An arginine projected from a helix of the target, a DUF2218 domain-containing protein from Gammaproteobacteria, beside a patch of histidines and a methionine. A 94-residue minibinder was modelled against this surface. All structures and outcomes here were computed rather than measured, and real binding may differ.

Target sequence: MFRSTSHVRTESAARYVNRLCKHWGHKFEVELTPERGFIDFGDSNCELLAHPDHVLMILNSPDEDSLAHMQNVVADHLQRMANSESLEIAWQPAES

Starting binder: MSRREREIRRRLAELARRLMRAIREVLRESPGLSSRDRDNLKWFIDTLRDFVEHPEEYKDARGFMLHIIELVAEFFGEFPEFNRFVEAYERAVR

Folding the sequences together gives this model.
């Protein structure tokens, strides 16, 4: 598995994690608590940890191309759940 | 699947198509929308189209439609074209 992380500054982390997990929970298996979401896309998965001043996203995919694709998919959807708040979303490779 | 469940799913697909039409009307009639707002409205159309065309991929059709209706109302609540979709949802699932 290839892994990447993103620390996204926002004071609305829990709200956006909740919206995103509700959005995808109708299609994928999702675990959701007030401070944590986990989305099982099948071959890939994403954990989202809501902190008071950021969300930490941890993305796992089976290969580099899938990881890059899922980075774009997850970032796009997180930005949409934020509506008018502009998010700075950048991915960093995680050490494996 | 029961006859009632098939009927509810058919009503939800029809409601999704109605919401798509309302979104298209807002896009046509609102030249002052920001690029971000236009892109988000188009994304809602794409999301609803996926639901209509691939209903088997949605394990909770009722929850999905309510989620989308509520999100549209929250993001674009100033547009009267989106009024009463929560009420229409309630009738569809009754």
């Amino acid at each position: 598995m290839f892994r990447s992380t993103s620390h996204v500054r926002t004071e609305s982390a829990a709200r956006y994690v909740n919206r995103l997990c509700k959005h995808w929970g109708h299609k994928f298996e999702v675990e959701l608590t007030p401070e944590r979401g986990f989305i099982d896309f099948g071959d890939s998965n994403c954990e989202l940890l809501a902190h008071p001043d950021h969300v930490l996203m941890i993305l796992n995919s089976p290969d580099e191309d899938s990881l890059a694709h899922m980075q774009n998919v997850v970032a796009d959807h997180l930005q949409r759940m934020a509506n008018s708040e502009s998010l700075e979303i950048a991915w960093q490779p995680a050490e494996s | 699947m029961s006859r009632r469940e098939r009927e509810i799913r058919r009503r939800l697909a029809e409601l999704a198509r109605r919401l798509m039409r309302a979104i298209r009307e807002v896009l046509r009639e609102s030249p002052g929308l920001s690029s971000r707002d236009r892109d988000n409205l188009k994304w809602f159309i794409d999301t609803l189209r996926d639901f209509v065309e691939h209903p088997e991929e949605y394990k909770d059709a009722r929850g999905f439609m309510l989620h989308i209706i509520e999100l549209v109302a929250e993001f674009f609540g100033e547009f009267p074209e989106f009024n009463r979709f929560v009420e229409a949802y309630e009738r569809a699932v009754r």

At the start, the binder's second helix met that arginine, Arg80, through Asp39, Asn40 and Trp43. The following loop ran along target residues His26 to Glu29, and the third helix reached the target's Arg19, His23 and Met81. Each round made one or two swaps in the best design so far, called the reference.

## Round 1: Leu71Lys

The predicted verdict on Leu71Lys was a greatly impaired binder. Leu71, on the third helix, had rested against target Met81, whereas lysine found no steady partner. The salt bridges to target Arg19 and Arg80 also disappeared. A charge probably sat poorly beside the nonpolar methionine.

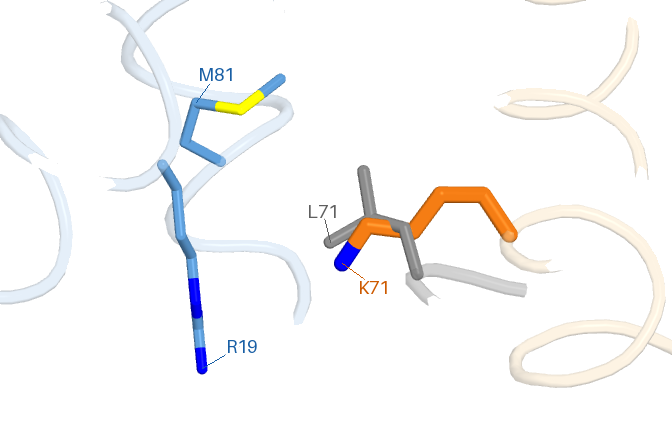
Leu71Lys near target Arg19 and Met81, with the old side chain gray, the new one orange and target residues blue. The close-ups each come from a single predicted structure, whose polar contacts are dashed; a bond that most other predictions lack is treated as absent in the text.

## Round 2: Arg36Phe and Lys59Gly

Against the reference, Arg36Phe with Lys59Gly lowered predicted affinity. On the second helix, phenylalanine lay against target Asn83 and Ser84 but lacked arginine's hydrogen bond to the Ser84 backbone. In the loop, glycine kept the backbone pairing with target His26 while giving up lysine's salt bridge to Glu29 and hydrogen bond to Phe28. Either swap could have been responsible.

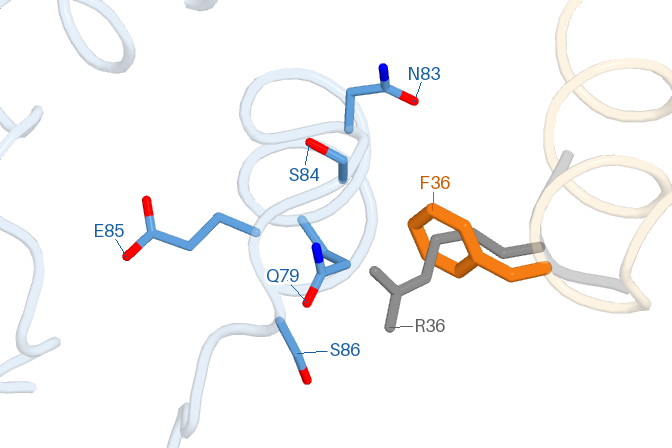
Arg36Phe beside target Gln79 and Asn83 through Ser86.

## Round 3: Trp43Gln and Glu74Trp

With Trp43Gln and Glu74Trp in place, affinity was expected to fall steeply. Binder Trp43 had covered target His23, Arg80 and Met81, while Glu74, on the third helix, had paired with target Arg19. The variant could not be placed reliably, so its contacts were unknown, though it had surrendered both a broad ring and a complementary charge.

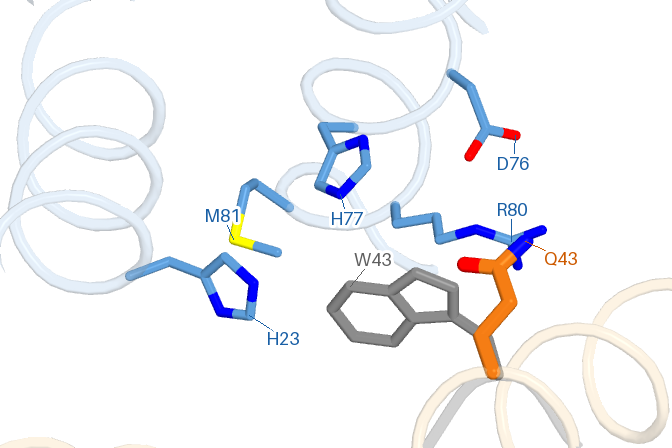
Trp43Gln laid onto the earlier pose, near target His23, His77, Arg80 and Met81.

## Round 4: Asp60Phe and Phe75Glu

The binder carrying Asp60Phe and Phe75Glu fell far short of the reference in modelled binding. Its loop residue Asp60 had only grazed target His26, but Phe75, on the third helix, had leaned on target Arg19, Met81 and Asn83. No trustworthy arrangement emerged. Losing the aromatic packing was a plausible cause, although the swaps were not separated.

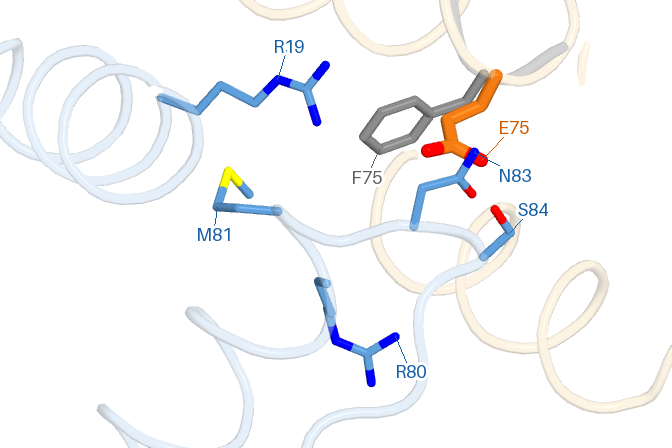
Phe75Glu superimposed on the earlier pose, by target Arg19, Met81 and Asn83.

## Round 5: Asp60Gln and Phe64Leu

For Asp60Gln with Phe64Leu, the computed verdict was a much poorer binder. Both positions had faced target His26, Asp60 marginally and Phe64 through packing from the third helix. The new geometry was uncertain. Leucine may have been an inadequate substitute for a flat ring against histidine, but the glutamine could also have contributed.

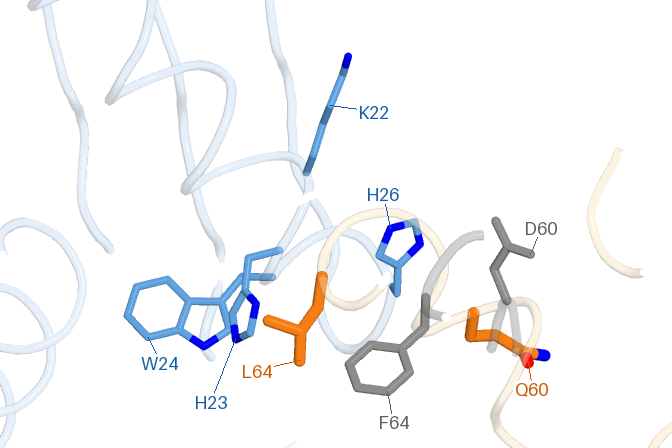
Asp60Gln and Phe64Leu laid onto the earlier pose, with target Lys22, His23, Trp24 and His26.

## Round 6: Asp39Gly and Glu74Met

Relative to the reference, Asp39Gly with Glu74Met reduced predicted affinity. Glycine replaced the salt bridge to target Arg80 with a backbone hydrogen bond, and methionine scarcely reached Glu74's former partner, target Arg19. Packing from binder Leu71 and Phe75 thinned as well. Lost charge pairing or glycine's weak helix propensity might have explained the decline.

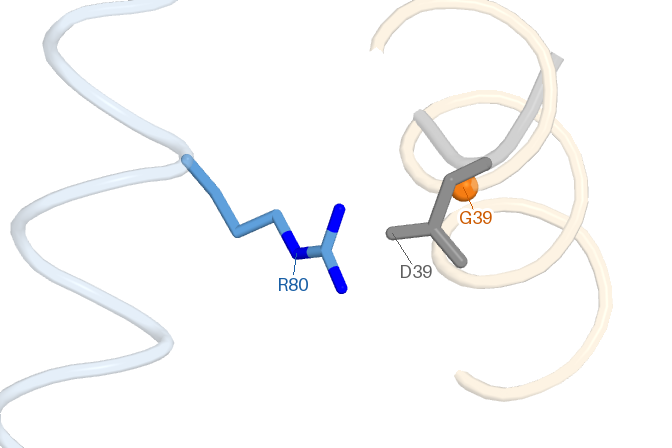
Asp39Gly next to target Arg80.

## Round 7: Leu19Met and Phe75Trp

Once the binder carried Leu19Met and Phe75Trp, its expected affinity fell. Binder position 19, on the first helix, had no lasting target contact in either form. Tryptophan at 75 retained target Asn83 but traded Arg19 and Met81 for Arg80, and binder Leu71 also left Met81. The larger ring perhaps fitted less well, though an internal effect of Leu19Met remained possible.

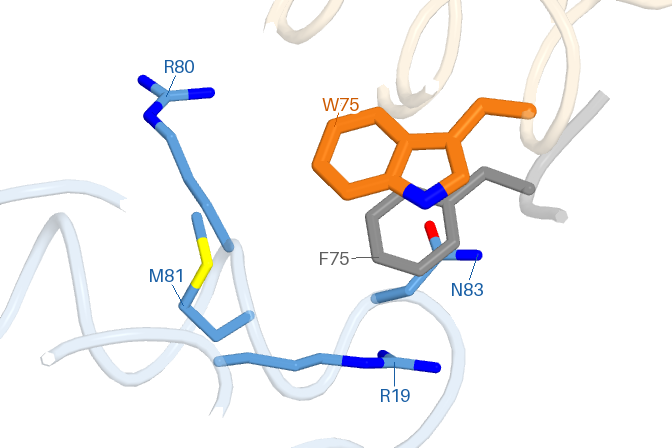
Phe75Trp among target Arg19, Arg80, Met81 and Asn83.

## Round 8: Asp39Ser

The Asp39Ser variant outperformed the reference in predicted binding and took its place. Instead of a salt bridge, serine held target Arg80 with side-chain and backbone hydrogen bonds. A small polar group apparently suited this approach to the arginine. Binder His67 also gained packing against target His26, but that had happened in several poorer variants too.

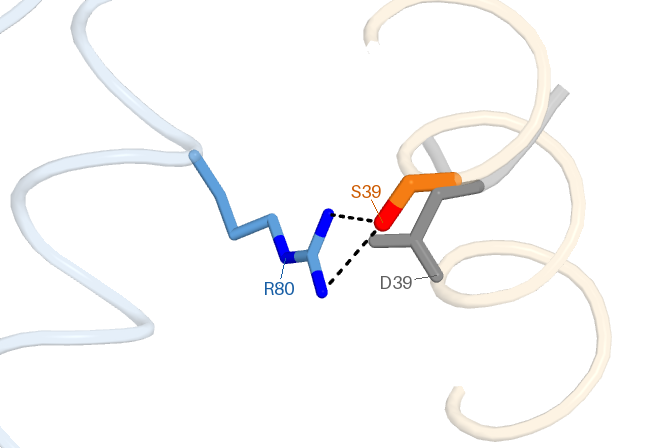
Asp39Ser next to target Arg80.

## Round 9: Arg36Asp

Arg36Asp was judged an impaired binder in the prediction. Arginine had packed against and hydrogen-bonded to the target's loop residues Ser84 and Ser86, whereas aspartate made no persistent contact. It was probably too short to span the gap and, like the earlier phenylalanine, had no side-chain hydrogen bond to donate.

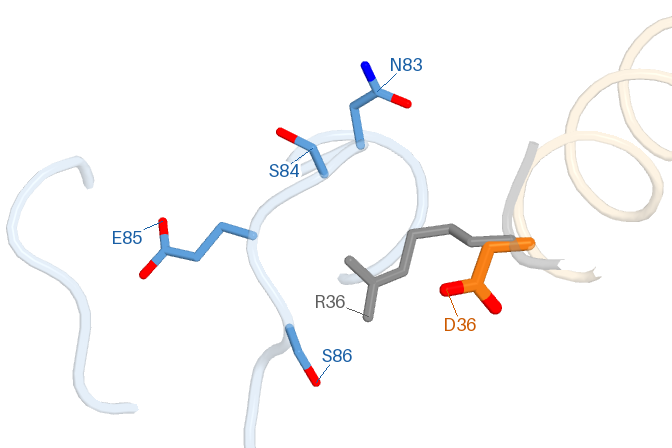
Arg36Asp by target Asn83, Ser84, Glu85 and Ser86.

## Round 10: His67Ser

With the reference as baseline, His67Ser lowered computed affinity. From the third helix, histidine had nestled against target Lys22, His23 and His26 and hydrogen-bonded to His23. Serine merely brushed His26, suggesting that this position needed the ring's bulk as well as its polarity.

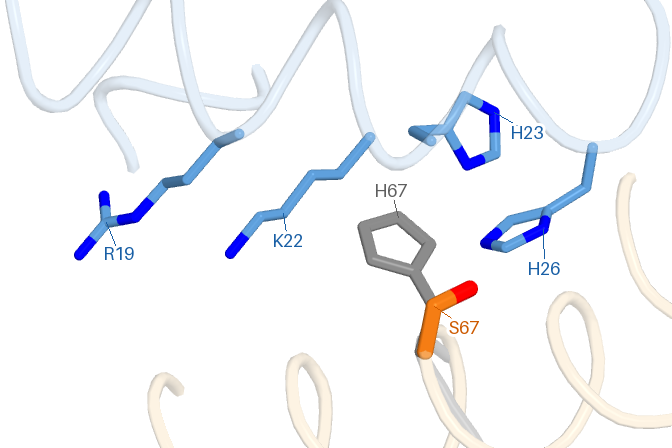
His67Ser near target Arg19, Lys22, His23 and His26.

## Round 11: Trp43Thr

With Trp43Thr alone, affinity was predicted to drop sharply. The indole had spanned target His23, His77, Arg80 and Met81, and without it the binder had no dependable placement. Threonine presumably could not fill that space, which agreed with the paired swap in round 3.

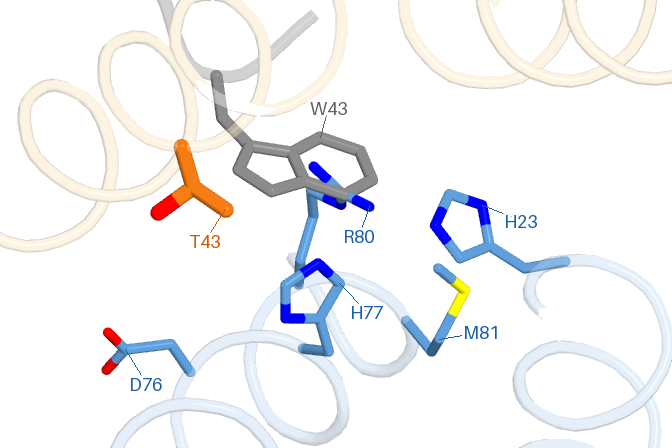
Trp43Thr overlaid on the earlier pose, with target His23, His77, Arg80 and Met81.

## Round 12: Gly63Lys

The binder bearing Gly63Lys surpassed the reference in modelled binding, and the swap was kept. The contacts did not explain why. Glycine's backbone hydrogen bond to target His26 gave way to a glancing touch, binder Arg36 lost its bond to the target's Ser84 backbone, and binder Leu71 left target Met81. Lysine may have steadied the third helix, being a better helix former than glycine.

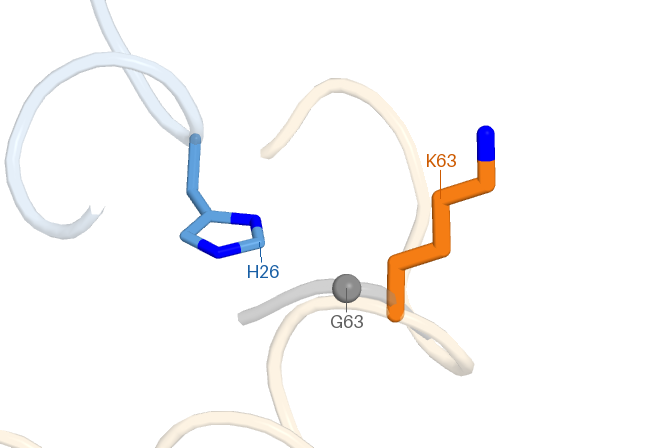
Gly63Lys beside target His26.

## Round 13: Thr47Glu

The predicted verdict on Thr47Glu was a severely weakened binder. Threonine, on the second helix, had hardly touched target His23, while glutamate packed against it and formed a hydrogen bond. Those gains did not account for the result. One possibility was that partly burying a carboxylate cost more than the bond repaid.

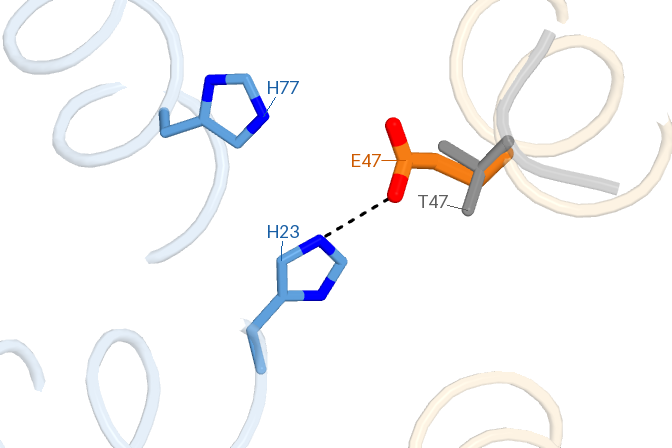
Thr47Glu near target His23 and His77.

## Round 14: Glu74Gln

Compared with the reference, Glu74Gln greatly reduced expected affinity. The salt bridge to target Arg19 became a hydrogen bond, and renewed packing of binder Leu71 against target Met81 did not compensate. Since glutamine nearly matches glutamate in shape, this pointed to the negative charge, consistent with the earlier tryptophan and methionine variants.

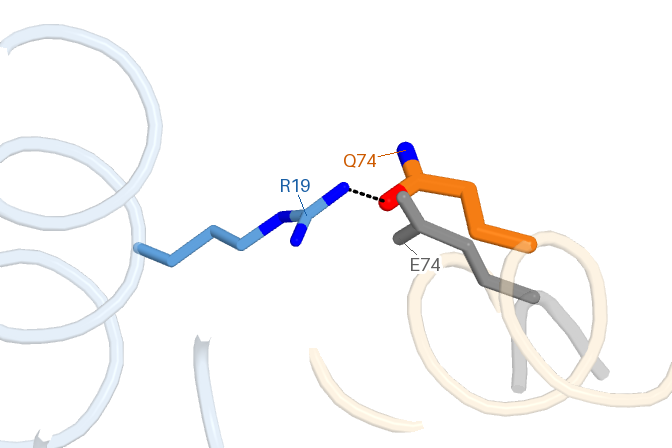
Glu74Gln facing target Arg19.

## Round 15: Asn40Asp and Asp60Ser

When the binder took on Asn40Asp and Asp60Ser, its predicted affinity rose, and both swaps entered the reference. Position 40 turned a hydrogen bond with target Arg80 into a salt bridge, and binder Phe75 gained packing against the same arginine. Position 60 had no stable target contact before or after. The new charge pair was the likelier explanation, but neither swap was tested alone.

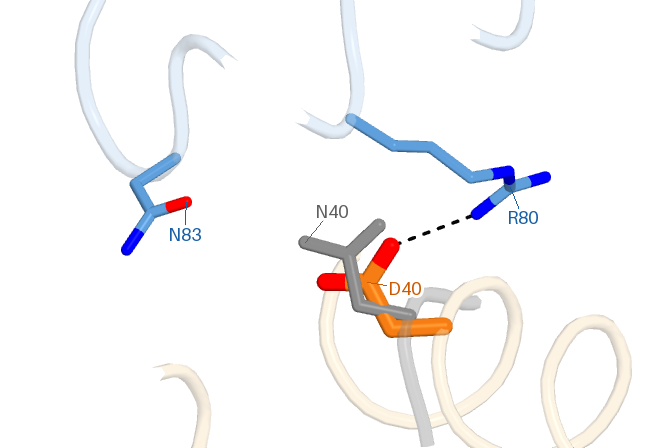
Asn40Asp beside target Arg80 and Asn83.

## Round 16: Glu57Lys

The Glu57Lys variant badly underperformed the reference in computed binding. The loop glutamate had lain against target Lys27 in a salt bridge, whereas lysine held on to nothing, probably because like charges repelled. Binder Arg36 also lost a hydrogen bond to the backbone of target Gln79.

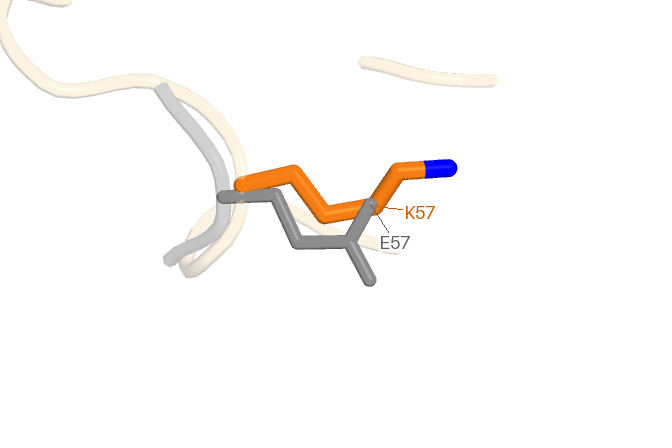
Glu57Lys, with the old binder laid onto the new pose.

## What the predictions favored

The best design came from round 15, carried Asp39Ser, Asn40Asp, Asp60Ser and Gly63Lys, and was predicted to bind far better than the start.

Final binder: MSRREREIRRRLAELARRLMRAIREVLRESPGLSSRDRSDLKWFIDTLRDFVEHPEEYKSARKFMLHIIELVAEFFGEFPEFNRFVEAYERAVR

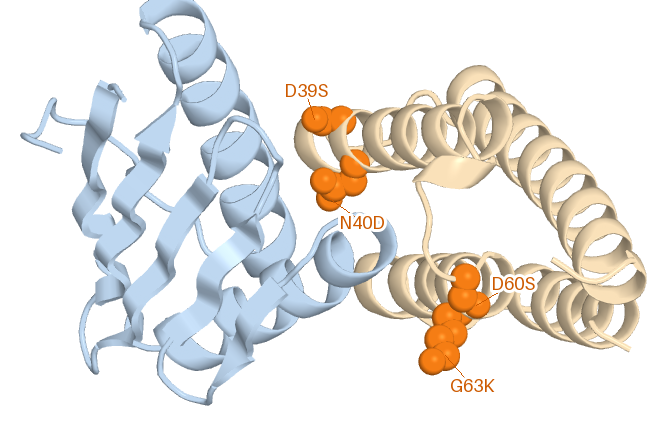
The final complex, with the target pale blue, the binder pale orange and side chains that differ from the start as orange spheres.

The predictions favored a ring-rich center flanked by acids facing the target's basic residues. On the binder, that meant a large aromatic at 43 and histidine at 67 against the histidine patch, with glutamates at 57 and 74 for target Lys27 and Arg19. Target Arg80 was best met by serine at 39 and, less certainly, aspartate at 40. Position 36 preferred arginine's long hydrogen-bonding side chain, and 63 preferred lysine to glycine. Support for binder Lys59, Phe64 and Phe75 came only from paired swaps, while its Asp50 and Tyr58 contacted the target but went untested.

The changes to avoid were shrinking the central rings, neutralizing or reversing the flanking glutamates, and introducing glutamate at 47 or lysine at 71, where a charge appeared unwelcome.